Scientist: An aspartate on a helix sits amid this site on beta-galactosidase, with hydrophobic side chains close by.

The target sequence is MAKMSAKEMSLRAIELYYEGKHDELETILDALRERAPKTHRRTVEHLDSIIHDNAMLDVIGEIELW

The starting nanobody, numbered sequentially along its chain, is QVQLVESGGGLVQAGGSLRLSCAASGFTSPPLETRWYRQAPGKEREWVAAISSLSGRTYYADSVKGRFTISRDNAKNTVYLQMNSLKPEDTAVYYCNVLEGLPGGSFTEYWGQGTQVTVSA

The two are predicted to dock like this:
Amino acid sequence: MAKMSAKEMSLRAIELYYEGKHDELETILDALRERAPKTHRRTVEHLDSIIHDNAMLDVIGEIELW
Amino acid sequence: QVQLVESGGGLVQAGGSLRLSCAASGFTSPPLETRWYRQAPGKEREWVAAISSLSGRTYYADSVKGRFTISRDNAKNTVYLQMNSLKPEDTAVYYCNVLEGLPGGSFTEYWGQGTQVTVSA
């Protein structure tokens, strides 16, 4: 059985967010909370900050197009 | 089908309190962030507060800090806005807004129908 480190789980969580696989994201975050609570907290705070900052771009009326 | 059901609006005197609720259902994946907006007659819609789904971190517009508190009950899939020390300037239709995540880090927004809050002098 392959065993991911807490760092690898944190990086995988970020990948899952961008892949839109939010059920799998929730599952890996639950596992991370059990194994490495400090890494879990840092990971979810990082993700929430990314999500909130993107949402706030819409609130301030700024839309960036590529 | 995604549904957002807002409640708790009404008429209150200045200095009073109200608690708004936003009950969510029908999402195919967990929501990312729940937000409250408000719109007064003749004005543009204004962001009020937000709560993240992952950590529960809360955010507030400067105009409501210290008076409003956003919170979440995960068991009920419900987000609340506790509004204290209400002022006539808080009079508006209050809207619940939920972000559902999409691939690539974008999101879909869902809106409730709004609930009227009227604060009399």

How do they meet?

Colleague: All structures and binding outcomes here are computed predictions, not measurements. That aspartate, target D48, hydrogen-bonds with S52 and S55 in the binder's CDR2. CDR1 reaches target Y17, H22, I51 and H52, while CDR3 lies against target Y18 to G20, N54 and A55. Each round alters the template, meaning the best design so far.

Scientist: What do the binder replacements E33L, Y59L and L102F do together?

Colleague: They are predicted to be damaging. E33 in CDR1 hydrogen-bonds to target H52, Y59 in CDR2 rests against it, and L102 in CDR3 only grazes the target. Leucine cannot make that bond, but the variant has no reliable placement and no single replacement can be blamed.

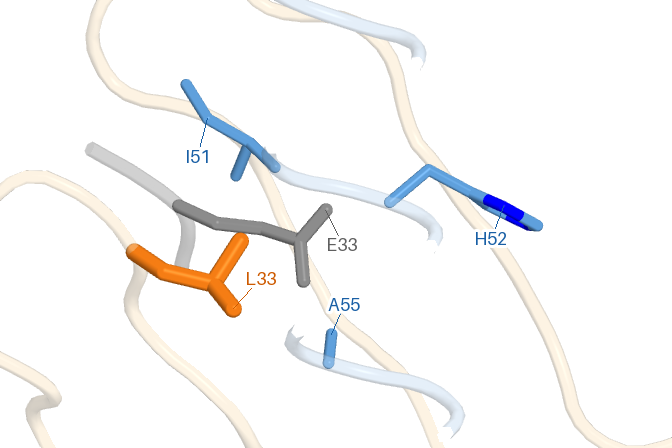
E33L near target I51, H52 and A55, with the old side chain gray, the new one orange and target residues blue. Here and below, any dashes link polar atoms that lie close in one sampled model; the text counts only contacts that most of the models share.

Scientist: And S52G, in CDR2?

Colleague: The calculation strongly favors it, and it becomes the template. The serine's bond to target D48 goes, but the backbone at binder L54 and G56 now bonds to that aspartate, and binder S55 meets target E45. Removing the side chain probably lets the loop settle around the carboxylate, outweighing the lost contacts of framework Y37 and W47 with target V59.

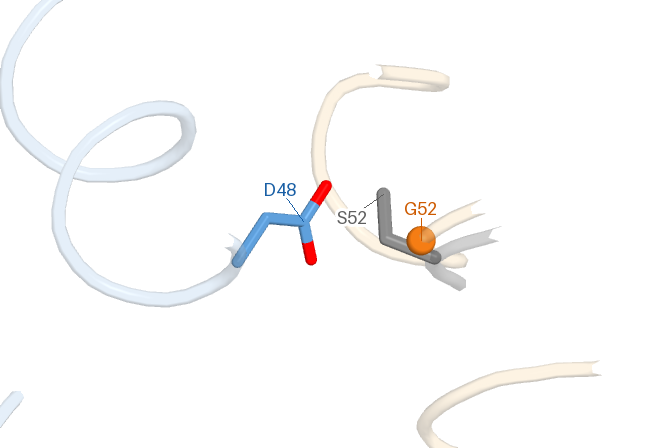
S52G beside target D48.

Scientist: What about G105H, in CDR3?

Colleague: It is predicted to be very damaging. The glycine brushes target Y17, Y18 and N54, and with histidine the complex becomes uncertain. The ring may lack room, or the loop may need glycine's flexibility.

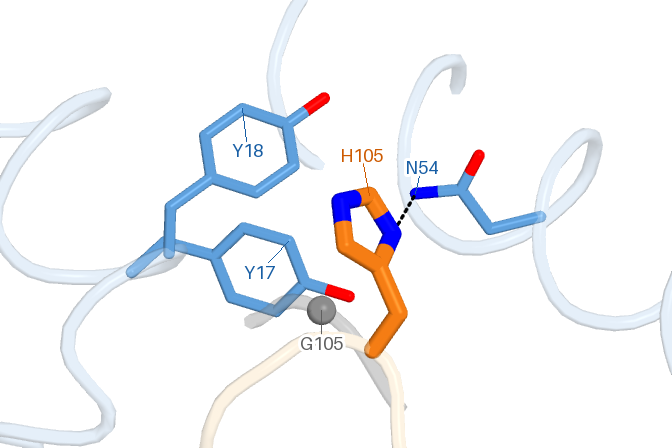
G105H with target Y17, Y18 and N54.

Scientist: How does the combination L32T, R35P and F107E fare?

Colleague: It is heavily disfavored. In CDR1, L32 lies against target Y17 and I51, and R35 skims target A55; F107 in CDR3 covers target I51, N54 and A55. No dependable binding mode emerges. Lost hydrophobic surface or a backbone distorted by proline could each contribute.

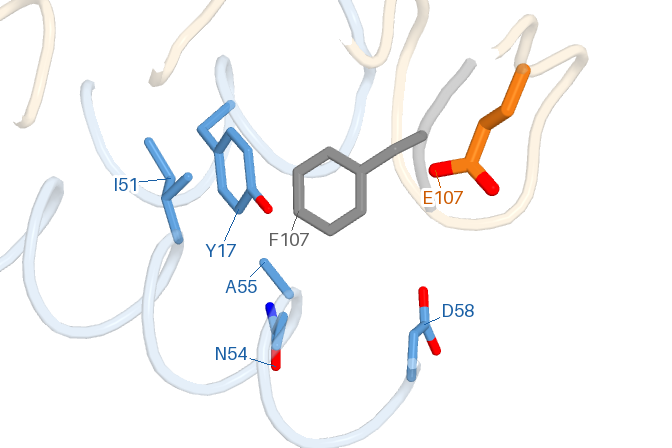
F107E laid onto the template's pose, near target I51, N54, A55 and D58.

Scientist: Suppose we take G52K, L99F and F107L?

Colleague: That set is predicted to be severely damaging, and its position on the target is unclear. Lysine might complement target D48, but it fills the space glycine leaves open. The CDR3 replacements also reshape the surface against target A55, so the cause is unresolved.

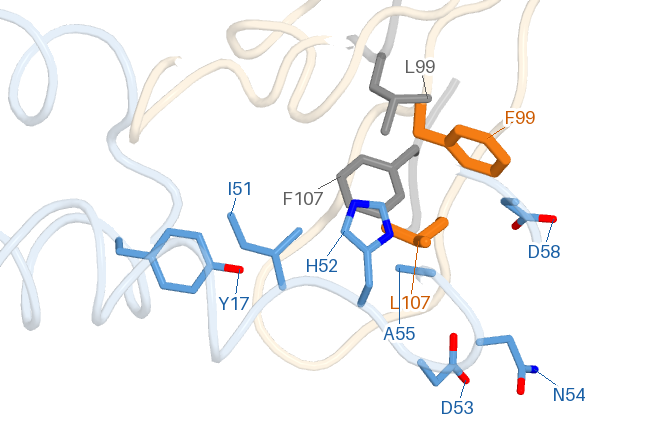
F107L and L99F near target I51, N54 and A55.

Scientist: What happens with L54A alone?

Colleague: The calculation strongly disfavors it. This CDR2 leucine nestles against target V44 and L47 while its backbone bonds to target D48. Alanine could still offer that backbone, so the failure to dock convincingly suggests the hydrophobic side chain matters.

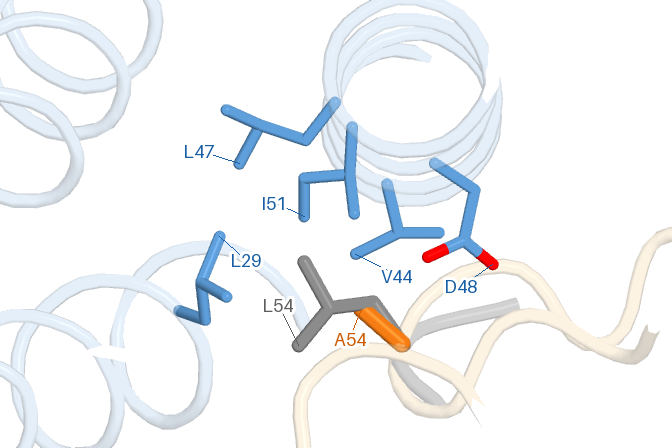
L54A laid onto the template's pose, with target V44, L47 and D48.

Scientist: And L32Y with S55G and F107W?

Colleague: These are predicted to be highly damaging, with no trustworthy arrangement. Binder S55 bonds to target D48 through both backbone and hydroxyl, and glycine removes the hydroxyl. The larger rings might also crowd target I51, but these effects cannot be separated.

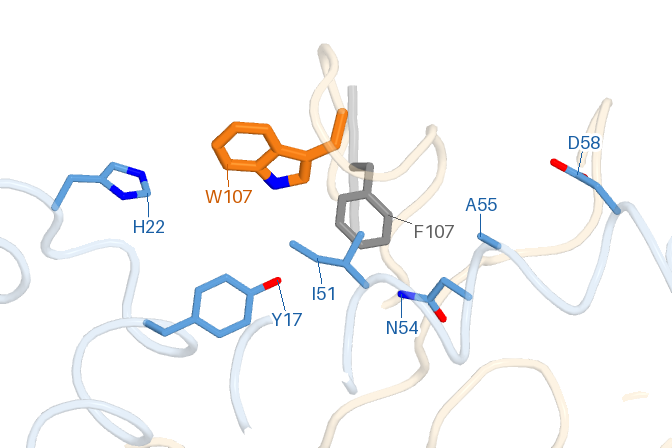
F107W near target Y17, I51, N54 and A55.

Scientist: What about S29N, Y59L and G104I?

Colleague: They are sharply disfavored, and the docking is indeterminate. S29 in CDR1 hardly reaches target H22, but Y59 leans on target H52 and G104 in CDR3 bonds backbone to backbone with target Y18. A branched isoleucine could disturb that pairing, though it is not tested alone.

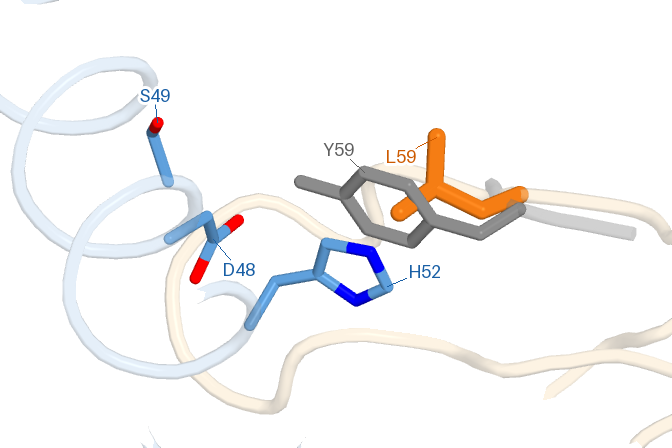
Y59L with target D48, S49 and H52.

Scientist: How do the charged replacements L32R, G52D and F107D do?

Colleague: The calculation finds them very damaging and settles on no clear complex. Charges replace the hydrophobic groups touching target I51, and the new aspartates would lie near target D48 and D58. Repulsion and buried charge are both plausible causes.

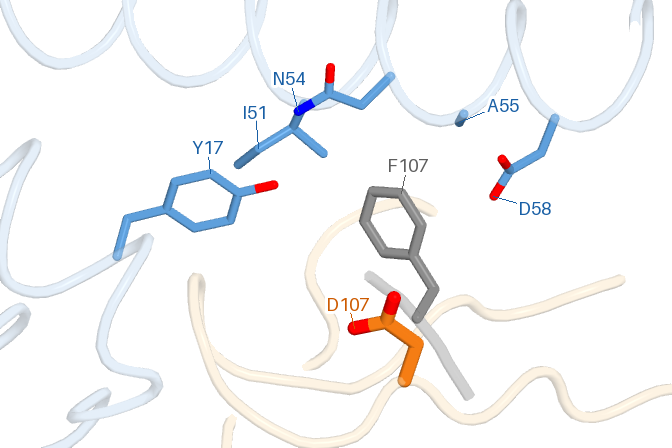
F107D laid onto the template's pose, near target I51, A55 and D58.

Scientist: What of G56V, in CDR2?

Colleague: It is disfavored. Glycine's backbone bond to target D48 disappears, and valine makes only glancing contact there. Binder R57 gains a contact with target E45, apparently too little to compensate. The bond may depend on a turn that glycine adopts more easily.

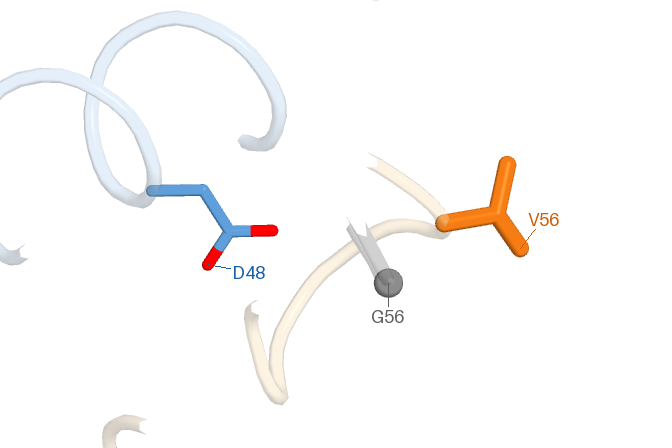
G56V beside target D48.

Scientist: And G52F by itself?

Colleague: It is predicted to be severely damaging, leaving no credible fit. Glycine sits right by target D48, and a ring would probably push the loop away. That agrees with glycine outperforming serine, and with the lysine and aspartate combinations.

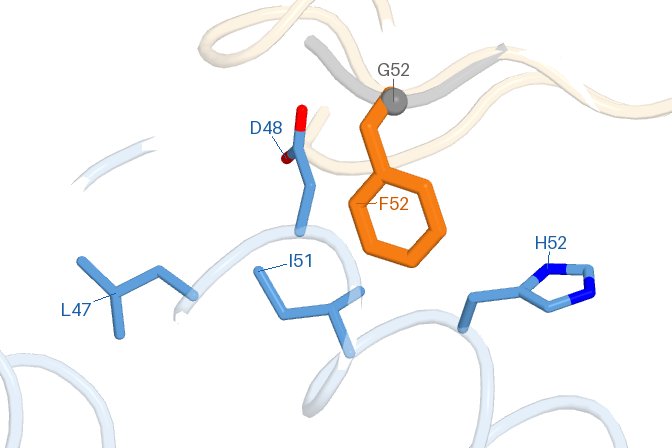
G52F laid onto the template's pose, near target L47, D48, I51 and H52.

Scientist: What does G101D do in CDR3?

Colleague: It is strongly disfavored by the calculation. A faint contact with target H22 becomes a faint one with target Y17, and binder L54 gains contact with target D48. However, binder G104 loses its bond to target Y18, and binder F107 leaves target I51 and A55. The harm seems to spread through the loop's shape.

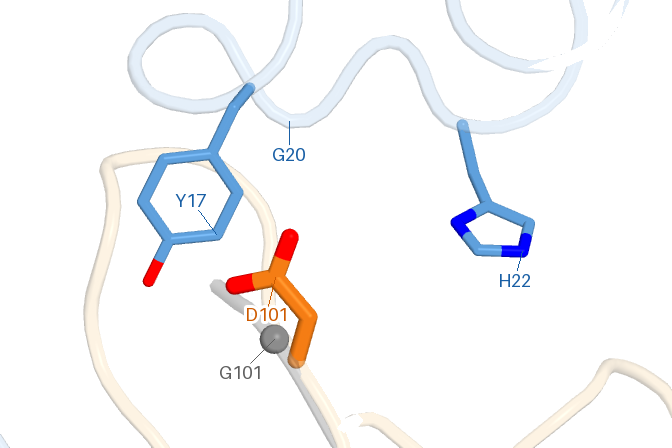
G101D with target Y17, G20 and H22.

Scientist: What about S29V, L32M and G56K together?

Colleague: They are predicted to be very damaging, and the binder's placement is doubtful. Methionine changes the fit against target Y17 and I51, while lysine replaces the glycine bonded to target D48. The latter echoes G56V, but either CDR1 replacement could share responsibility.

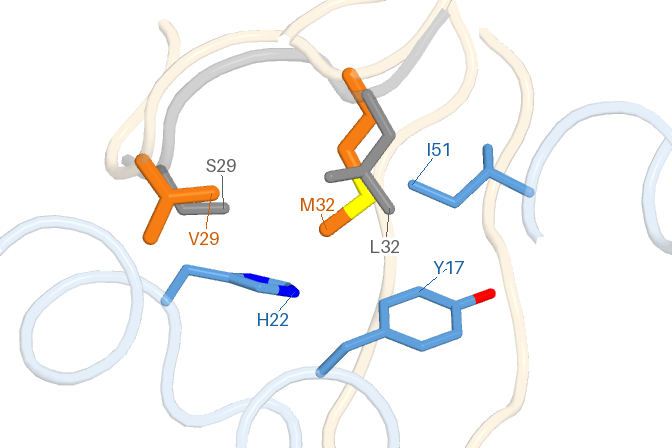
L32M and S29V laid onto the template's pose, near target Y17, H22 and I51.

Scientist: And L54F?

Colleague: It is predicted to be advantageous and becomes the template. Phenylalanine keeps leucine's contacts with target V44, L47 and D48, and extends to target L25, L29 and I51. The backbone of binder S53 also bonds to target D48. With the alanine result, this suggests a hydrophobic pocket that rewards fuller occupancy.

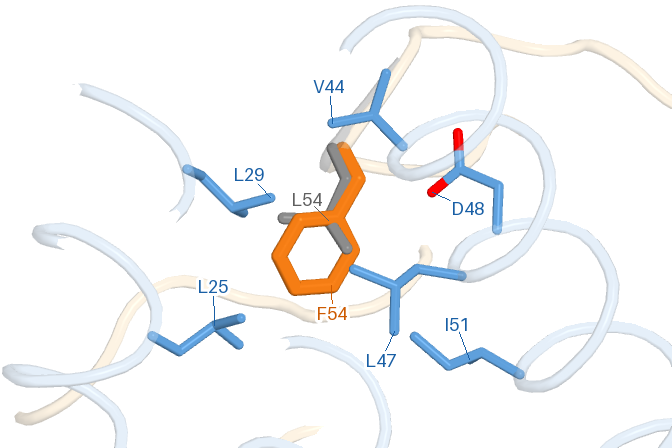
L54F among target L25, L29, V44, L47, D48 and I51.

Scientist: How do P103Y, S106L and F107Y fare in CDR3?

Colleague: The calculation favors them, and all are carried forward. Y107 stays against target A55 and hydrogen-bonds to target D58, giving up phenylalanine's contacts with target I51 and N54. The backbone at binder L102 and G105 gains bonds to target H22 and N54, respectively. Position 103 still just skims target Y18 to G20, and 106 has no lasting contact. The hydroxyl is a plausible contributor, but credit belongs to the set.

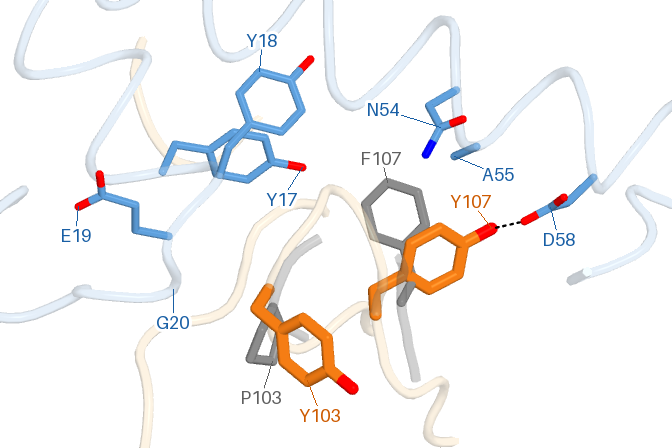
F107Y and P103Y with target Y18, E19, G20, A55 and D58.

Scientist: What about Y107R?

Colleague: It is predicted to be highly damaging. Arginine forms a salt bridge with target D58, but the ring's contact with target A55 goes, as do the backbone bonds from binder L102 and G105. The ring may brace the loop in a way that a flexible charged chain cannot.

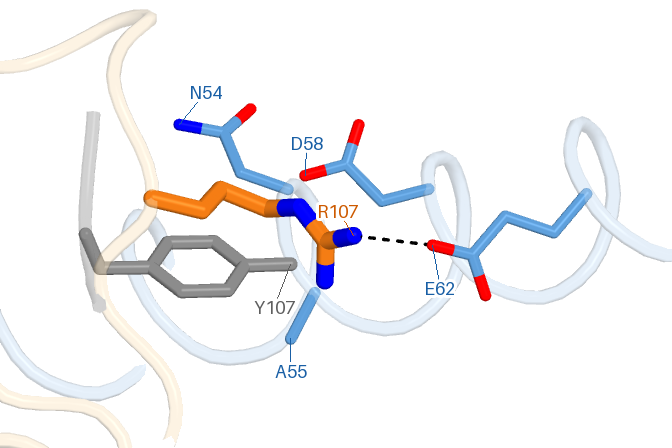
Y107R with target N54, A55 and D58.

Scientist: And P31I, in CDR1?

Colleague: It is predicted to be tolerated, with essentially no change, so the template stays. Neither side chain touches the target consistently, which may explain the indifference, although binder Y107 loses its contact with target A55.

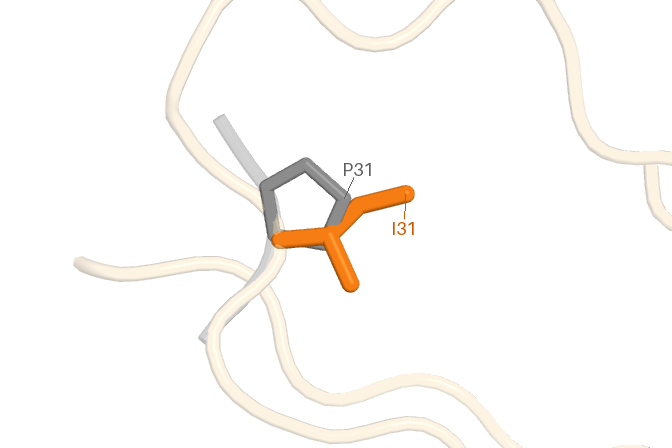
P31I, with no target residue close enough to be drawn.

Scientist: Which design comes out best overall?

Colleague: The one carrying S52G, L54F, P103Y, S106L and F107Y. It is strongly favored over the start, with a confidently modelled interface.

Its sequence is QVQLVESGGGLVQAGGSLRLSCAASGFTSPPLETRWYRQAPGKEREWVAAIGSFSGRTYYADSVKGRFTISRDNAKNTVYLQMNSLKPEDTAVYYCNVLEGLYGGLYTEYWGQGTQVTVSA

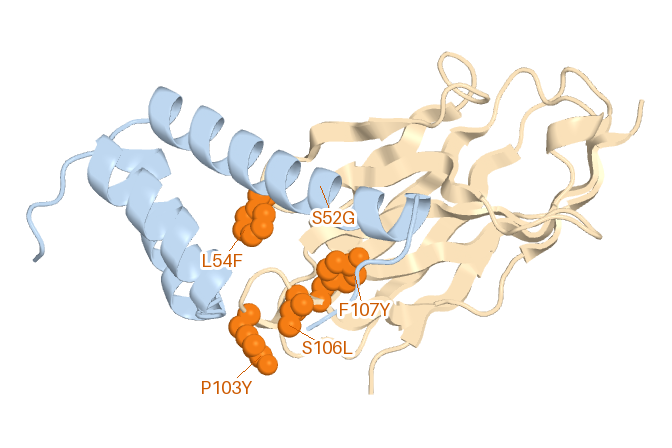
The final complex, with the target pale blue, the binder pale orange and side chains that differ from the start as orange spheres.

Scientist: So what does this target want from a binder?

Colleague: The predictions favor a CDR2 that wraps target D48 in backbone hydrogen bonds, with glycine at binder 52 and 56, the hydroxyl of S55 alongside, and a large hydrophobe at 54 filling the neighboring pocket. In CDR3 they favor glycine at 101 and 105, and tyrosine at 107 spanning target A55 and D58.

The best design also keeps binder L32 against target Y17 and I51, binder E33, W47 and Y59 around target H52, and binder G104 paired with target Y18, though none is tested alone. The predictions argue against bulk at binder 52, branching at 56, shrinking 54, adding the side chains tried at 101 and 105, or trading the ring at 107 for a charge, even one that makes a salt bridge.